Biochemist: The target is a PadR family transcriptional regulator from Lactobacillus.

Target sequence: MAIQIQTRLLEGTVLAFINQEDLYGYALTQQVQAVFNISESTIYPVLRRLKKEKYLVTYDEPFQGRNRRYYKITKAGKVELQIINAEWNEFKTKVDQVYRKKVNY

Starting minibinder: DEEEEDEEEMERVFSEALQLAKRIIRRAGSPNAPERIEDILEALFHFDGEDLKKALAFLQRLA

Co-folded model of the target and the binder:
């Protein structure tokens, strides 16, 4: 019943969290799930695609005997995030105009 | 890659691998199951599409 996040906006969400700090897959998943009701399995292909498109790069860091793969946003990724943000603002403006249209003339 | 992988297929493979790994860990009765599940999730994020399919096949043999 509730509006589900579209893939384009989920891409922006992932880029936005990583733009604030480099994150490994589990940590990113927790941050996204705090805002949206989506599964880990939905996040995986988004990360894979953003890396393929060179909006993200990875590096590995040992932590307590474990290996964590961190995602780092690229310059191209920061530009893409700005584009997605602009697309969202335009979409929101159009929706708001329709919802706020008055018919009591 | 010459074999294009559908994102829906990769989502499904990831979900199956995660659920199967959770089931295996819980059947073993591990007292630290949450930490093991966190480790599995991070490991699954390491795999690309082909390696993820191999990981699923491995987990299926353990089940």
């Amino acid at each position: 019943m509730a509006i589900q996040i579209q893939t384009r906006l989920l891409e922006g969400t992932v880029l936005a969290f990583i733009n604030q700090e480099d994150l490994y897959g589990y940590a990113l998943t927790q941050q996204v799930q705090a805002v949206f009701n989506i599964s880990e399995s939905t996040i995986y292909p988004v990360l894979r695609r953003l890396k393929k498109e060179k909006y993200l790069v990875t590096y590995d860091e040992p932590f307590q005997g474990r290996n964590r793969r961190y995602y780092k946003i690229t310059k191209a990724g920061k530009v893409e995030l700005q584009i997605i943000n602009a697309e969202w603002n335009e979409f929101k403006t159009k929706v708001d105009q329709v919802y706020r249209k008055k018919v009591n003339y | 890659d010459e074999e294009e992988e559908d994102e829906e297929e990769m989502e499904r493979v990831f979900s199956e691998a995660l659920q199967l790994a959770k089931r295996i860990i819980r059947r073993a009765g591990s007292p630290n199951a949450p930490e093991r599940i966190e480790d599995i999730l991070e490991a699954l994020f390491h795999f690309d599409g082909e390696d993820l399919k191999k990981a699923l096949a491995f987990l299926q043999r353990l089940a």

Structural biologist: Every structure and outcome here is a computed view of the interface, not a laboratory measurement.

Biochemist: The first step is M10R+E11D+L41F+E42S. Binder M10 touches target Y44, E11 meets target S41 and T42, and L41 lies against target Y26 and E40. Binder E42 touches target Y24 and hydrogen-bonds to the backbone of G25, Y26 and R69. Good idea or bad idea for binding?

Structural biologist: Bad idea; predicted binding drops sharply. No reliable pose emerges, so the blame can't be divided among the substitutions. The starting design remains the running best.

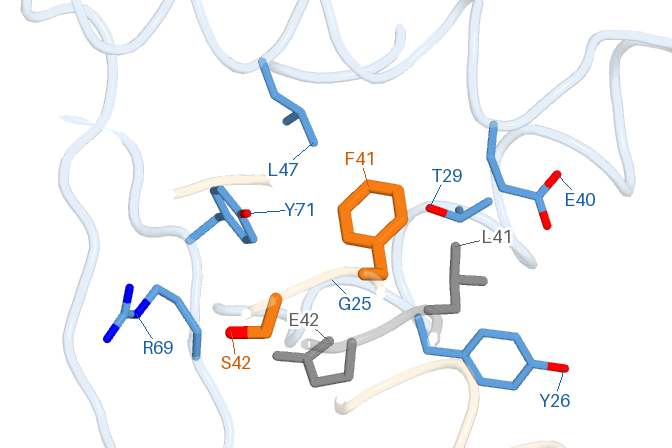
E42S and L41F with target G25, Y26, T29, E40 and R69; old side chains are gray, new ones orange and target residues blue. Throughout, dashed lines are the polar contacts of just the one model drawn; the text follows the consensus of the predictions, so the two can differ.

Biochemist: E42D alone shortens the acid that reaches that target backbone. Does this variant show enhanced affinity over the running best?

Structural biologist: Yes, predicted affinity is greatly enhanced. D42 keeps the backbone hydrogen bonds to target G25 and Y26 and gives up Y24 and R69. Binder F45 gains target I43, H46 gains target Y71, and E11 trades target T42 for P45. The shorter acid probably lets helix 2 settle closer. E42D is carried forward.

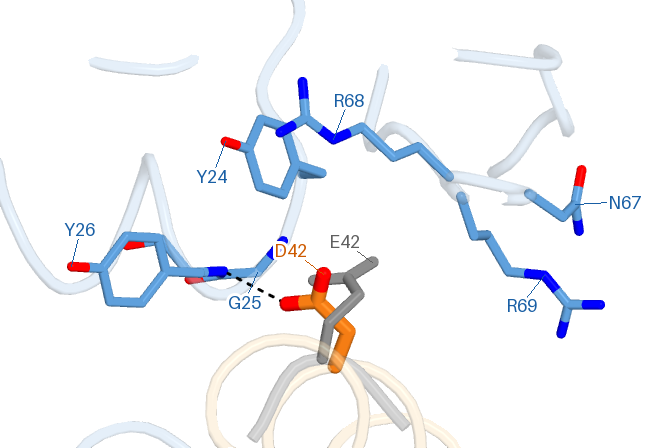
E42D with target Y24, G25, Y26 and R69.

Biochemist: Binder F47, in a loop, hydrogen-bonds through its backbone to target Y44 and R48. Characterise the effect of F47A on binding.

Structural biologist: Neutral: modelled binding is essentially unaltered. Alanine keeps the bond to Y44, though not R48, suggesting the ring contributes little. The running best retains F47.

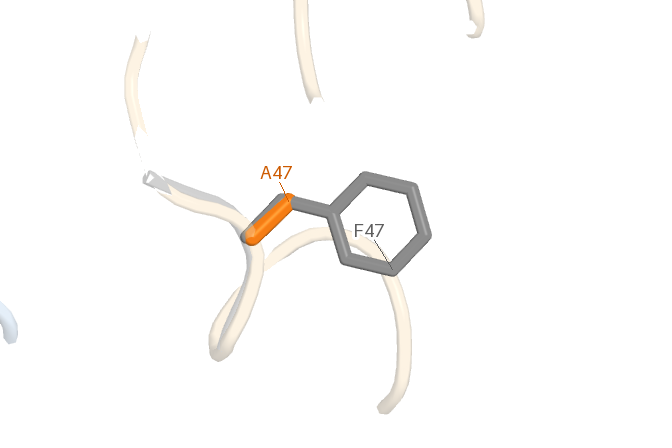
F47A, with no target residue near enough to draw.

Biochemist: On helix 2, binder E38 rests against target Y26 and forms a salt bridge with R66. Would E38K help or hurt the interaction?

Structural biologist: Hurt, and badly, the prediction says. Lysine still touches Y26, but the salt bridge goes, plausibly because two positive charges now meet. Binder D42 also loses its bond to target G25, and F45 its contact with target I43.

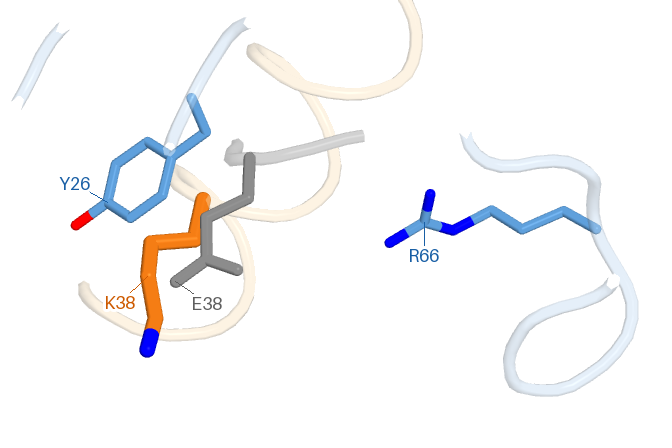
E38K with target Y26 and R66.

Biochemist: Binder L44, also on helix 2, only grazes the target's Y44. Does L44Y represent an improvement in binding?

Structural biologist: No, a large predicted regression. The new tyrosine likewise grazes target Y44, and binder M10 gains target R48. The contacts don't explain this loss.

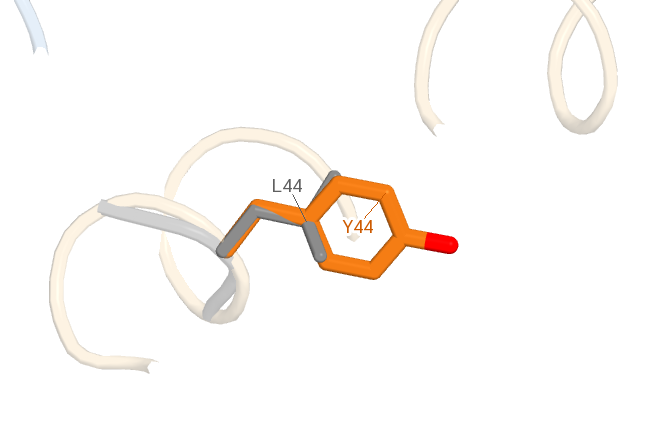
Binder substitution L44Y, with no target residue near enough to draw.

Biochemist: Now E7R+F14Q+E38I+L52F. Binder E7 touches target P45 and pairs with R49, while E38 pairs with target R66. Binder F14 covers target E40, S41 and Y44, and binder L52 also meets Y44. Good idea or bad?

Structural biologist: Bad; computed binding falls steeply, with no dependable pose. Removing two acids near arginines and an aromatic packing surface could each cost something, but none is isolated here.

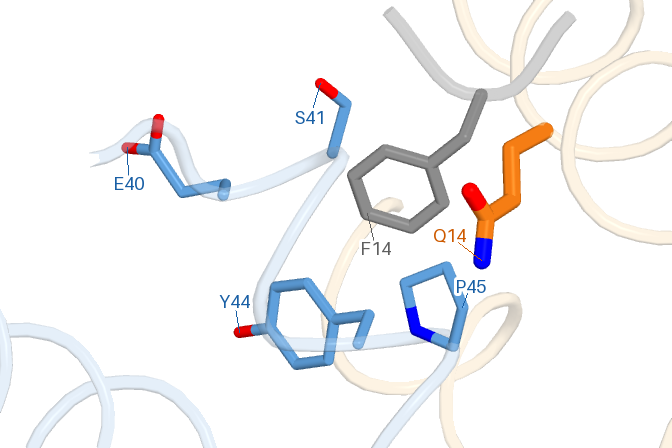
F14Q with target E40, S41, Y44 and P45.

Biochemist: Take L18K+D42M+F45M+H46E. Binder L18 touches target E40, and D42 holds the target backbone. Binder F45 sits among target G25, I43, Y44 and L47, with H46 against target R69 and Y71. Is affinity enhanced over the running best?

Structural biologist: No, it is predicted to be greatly diminished, and the binder can't be placed with confidence. Methionine can't reproduce the aspartate's hydrogen bonding, one possible cause among several.

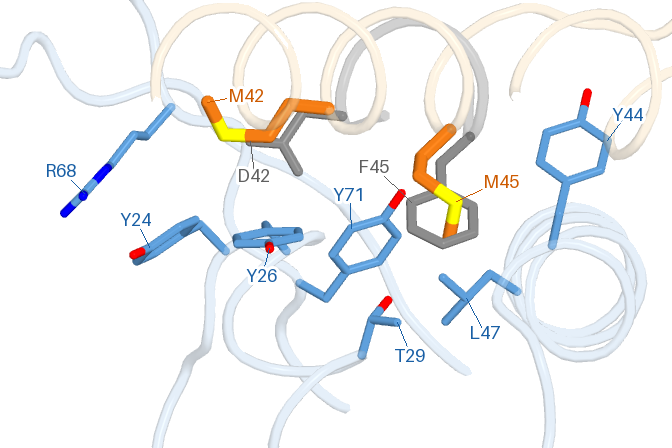
F45M and D42M with target Y24, Y26, Y44, L47 and Y71.

Biochemist: F14W enlarges the helix 1 ring lying over target E40, S41 and Y44. How would you characterise its effect?

Structural biologist: Strongly unfavourable: modelled binding suffers. Tryptophan touches the same residues, and binder E38 and D48 gain salt bridges to target R68 and R48. Yet binder D42, F45 and H46 lose their respective contacts with target G25, I43 and Y71. The bulkier ring may lever helix 2 out of position.

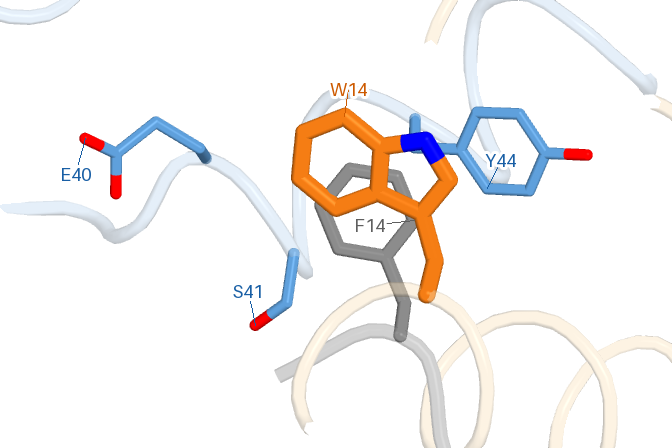
F14W with target E40, S41 and Y44.

Biochemist: Binder E2 brushes target K52, L18 touches target E40, D39 pairs with target R66, and F45 fills the pocket by target I43. Would E2R+L18H+D39T+F45W help or hurt?

Structural biologist: Hurt. Expected binding is far weaker, and no trustworthy pose appears. Tryptophan may overfill the pocket, though the other substitutions could also be responsible.

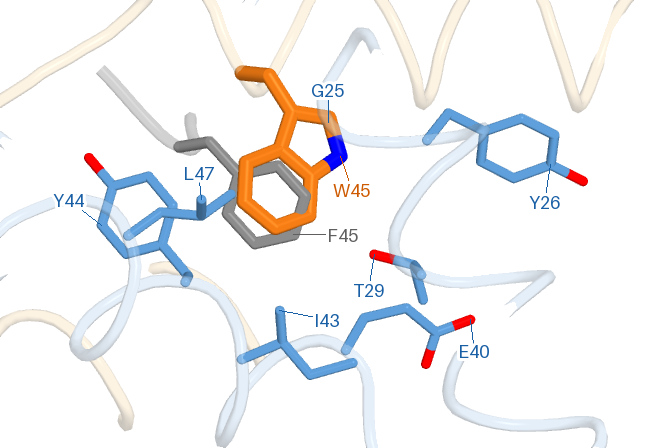
F45W with target G25, T29, I43, Y44 and L47.

Biochemist: E3Q+E38Y+F45A+H46V replaces the binder acids paired with target K52 and R66, the pocket ring, and the histidine against target R69 and Y71. Is it an improvement?

Structural biologist: No, a large regression in predicted binding, and the pose shifts. Binder Q3 has no stable partner, and A45 only skims the target. Y38 meets target Y26, T29 and Y44 and hydrogen-bonds to E40, while V46 touches target K51 and R69. Emptying the pocket may let the binder slide, but that effect isn't isolated.

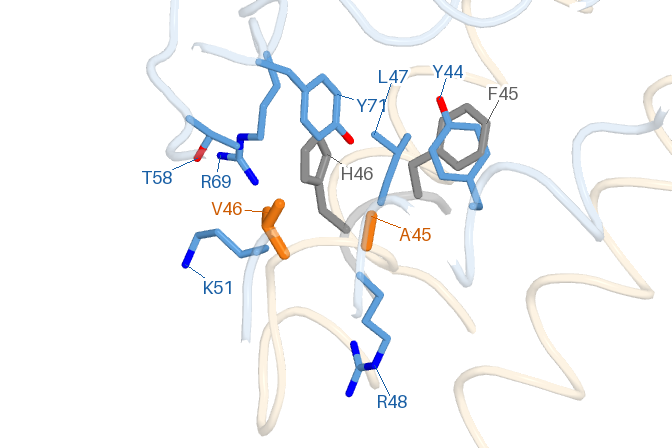
F45A and H46V with target Y44, R48, K51, R69 and Y71.

Biochemist: What about F45I alone, replacing the ring among target G25, I43, Y44 and L47: good idea or bad?

Structural biologist: Bad idea; predicted binding drops a long way. Isoleucine keeps Y44 and L47 but misses G25 and I43. Binder H46 loses target Y71, and new polar contacts elsewhere don't compensate. Being hydrophobic seems insufficient here; the pocket probably needs a flat ring's reach.

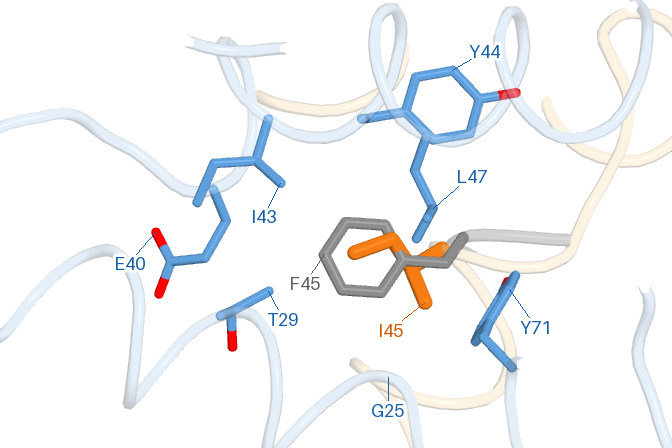
F45I with target G25, I43, Y44, L47 and Y71.

Biochemist: Binder D1 has no steady partner, E2 brushes target K52, E3 forms a salt bridge with it, and E35 leans on target R66. Does D1N+E2D+E3M+E35I show enhanced affinity?

Structural biologist: No, computed affinity is much diminished. M3 merely grazes K52, and the other new residues make no lasting contact. Binder K22 loses its salt bridge to target E40, and D42 its bond to target G25. Shedding negative charge may suit this basic surface poorly, though no single substitution can be blamed.

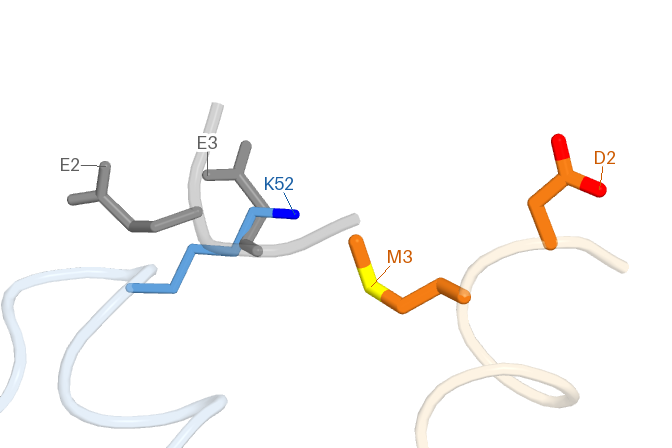
E3M and E2D with target K52, the old binder laid onto the new pose.

Biochemist: Consider E7D+E11M+F47M+G49P. On helix 1, E7 touches target P45 and pairs with R49, while E11 meets target S41 and P45. Binder F47's backbone bonds to target Y44 and R48, and G49, starting helix 3, grazes Y44. Characterise the effect.

Structural biologist: Favourable: predicted binding improves, and this becomes the running best. D7 keeps P45 but loses the salt bridge. M11 spans target S41, T42 and P45, M47 keeps the backbone bond to Y44, and P49 rests against target R48. Methionine may offer better nonpolar packing, and proline may steady the helix start, but the credit belongs to the set.

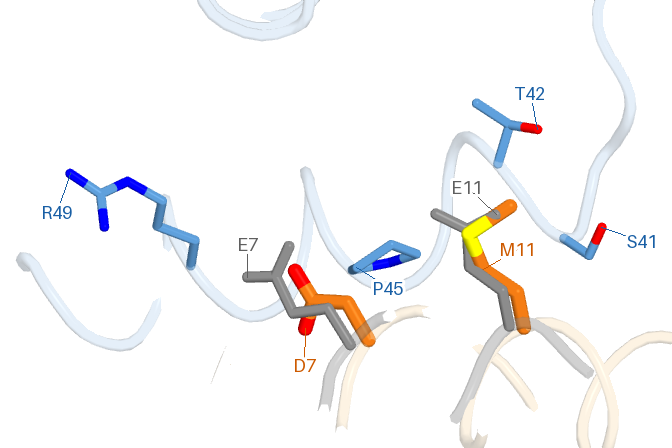
E11M and E7D with target S41, T42, P45 and R49.

Biochemist: Binder L18 touches target E40, E35 meets target R66, L41 lies on target Y26 and E40, and D42 bonds to target G25 and Y26. Would L18M+E35P+L41Y+D42A help or hurt?

Structural biologist: It is predicted to hurt severely, leaving no credible pose. Alanine can't make the aspartate's hydrogen bonds, and proline could disturb helix 2, but these are inferences from a combined change.

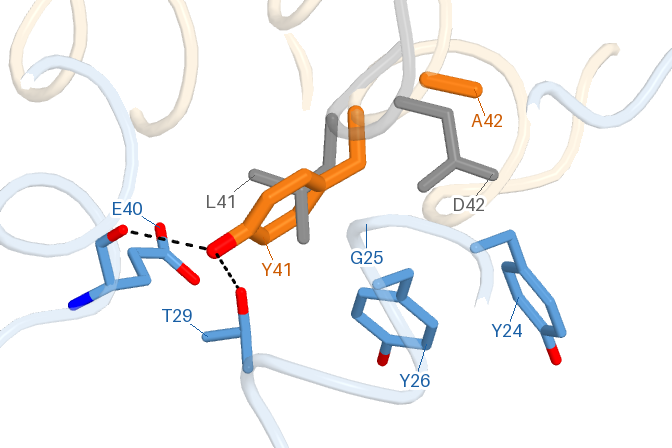
L41Y and D42A with target Y24, G25, Y26, T29 and E40.

Biochemist: Binder M10 touches target Y44, and loop residue D48 skims target Y44 and R48. Binder L41 still meets target Y26 and E40, and H46 target R69 and Y71. Does M10Q+L41R+H46W+D48W improve binding?

Structural biologist: No, modelled binding regresses heavily, and the binder's placement is uncertain. Making two hydrophobic contacts polar while adding two bulky rings may spoil the fit in several ways.

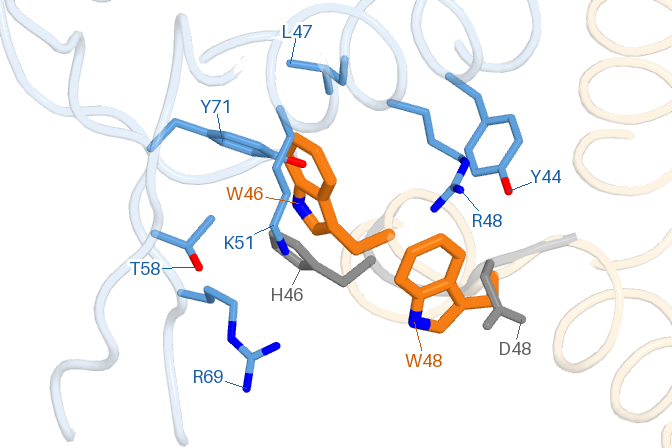
H46W and D48W with target Y44, R48, R69 and Y71, the variant laid onto the earlier design's pose.

Biochemist: Binder K22, on helix 1, hardly reaches target E40. K22R: good idea or bad?

Structural biologist: Neither, really. Predicted binding holds steady. Arginine forms a salt bridge with E40, but such a pair may gain little when it competes with water. The running best keeps K22.

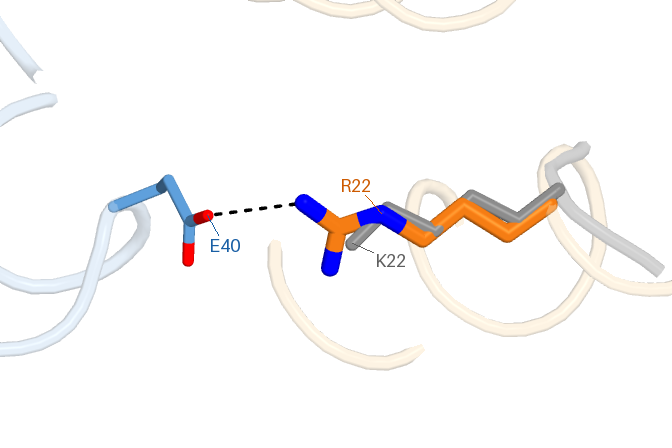
K22R with target E40.

Biochemist: Binder D7 touches target P45, E35 and D39 engage target R66 by packing and a salt bridge, and F45 fills its pocket. Does D7S+E35D+D39N+F45Y show enhanced affinity over the running best?

Structural biologist: No, predicted affinity is comparable, so it isn't carried forward. S7 only brushes P45, D35 has no stable contact, and N39 touches and hydrogen-bonds to R66. Y45 keeps the phenylalanine's contacts and adds a hydrogen bond to target T29. Tyrosine appears to fit, although gains and losses may be cancelling.

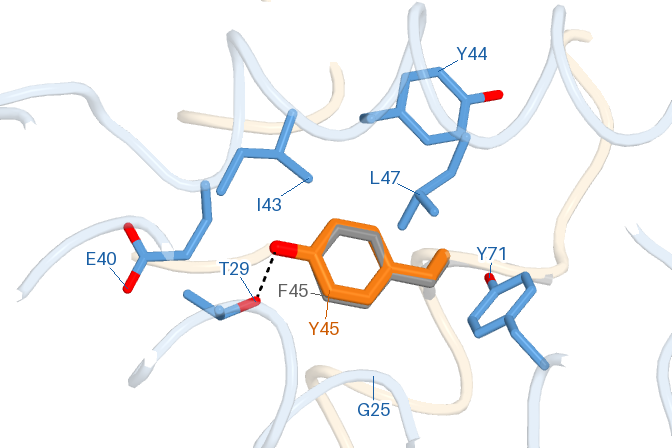
F45Y with target G25, T29, I43, Y44 and L47.

Biochemist: Which design is best overall?

Structural biologist: The one carrying E7D+E11M+E42D+F47M+G49P. It has a confidently modelled interface and is predicted to bind far better than the start.

Final sequence: DEEEEDDEEMMRVFSEALQLAKRIIRRAGSPNAPERIEDILDALFHMDPEDLKKALAFLQRLA

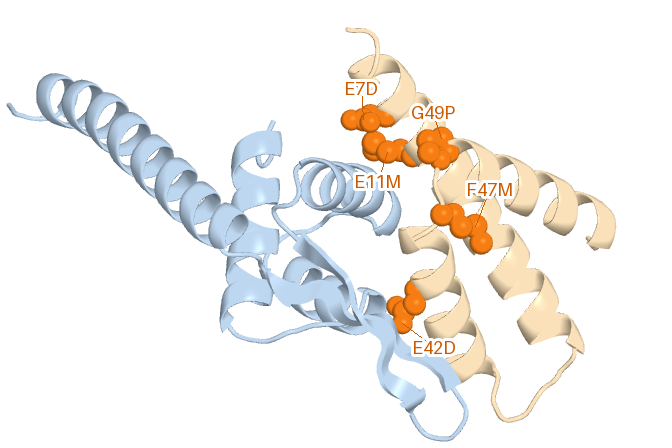
The whole final complex, with the target pale blue, the binder pale orange and side chains that differ from the start as orange spheres.

Biochemist: So what does this target want from a binder?

Structural biologist: The predictions favour a closely seated helix 2. That means a short acid, aspartate, at binder position 42 for the backbone of target G25 and Y26, and phenylalanine at 45 against target G25, I43, Y44 and L47, with tyrosine apparently tolerated. Binder 38 does best as an acid facing target R66. Binder L41 and H46 pack alongside, though neither is changed alone.

On helix 1, they favour phenylalanine at 14, with hydrophobic M10 and L18 nearby. Binder D7, M11, M47 and P49 are favoured as a group, and acids facing target K52 and R66 seem worth keeping. Binder 47 tolerates losing its ring, and 22 accepts either lysine or arginine.

They disfavour lysine at binder 38, tryptophan at 14, tyrosine at 44 and isoleucine at 45. Extra salt bridges don't reliably raise predicted binding, so preserving the fit around binder D42 and F45 appears to matter more.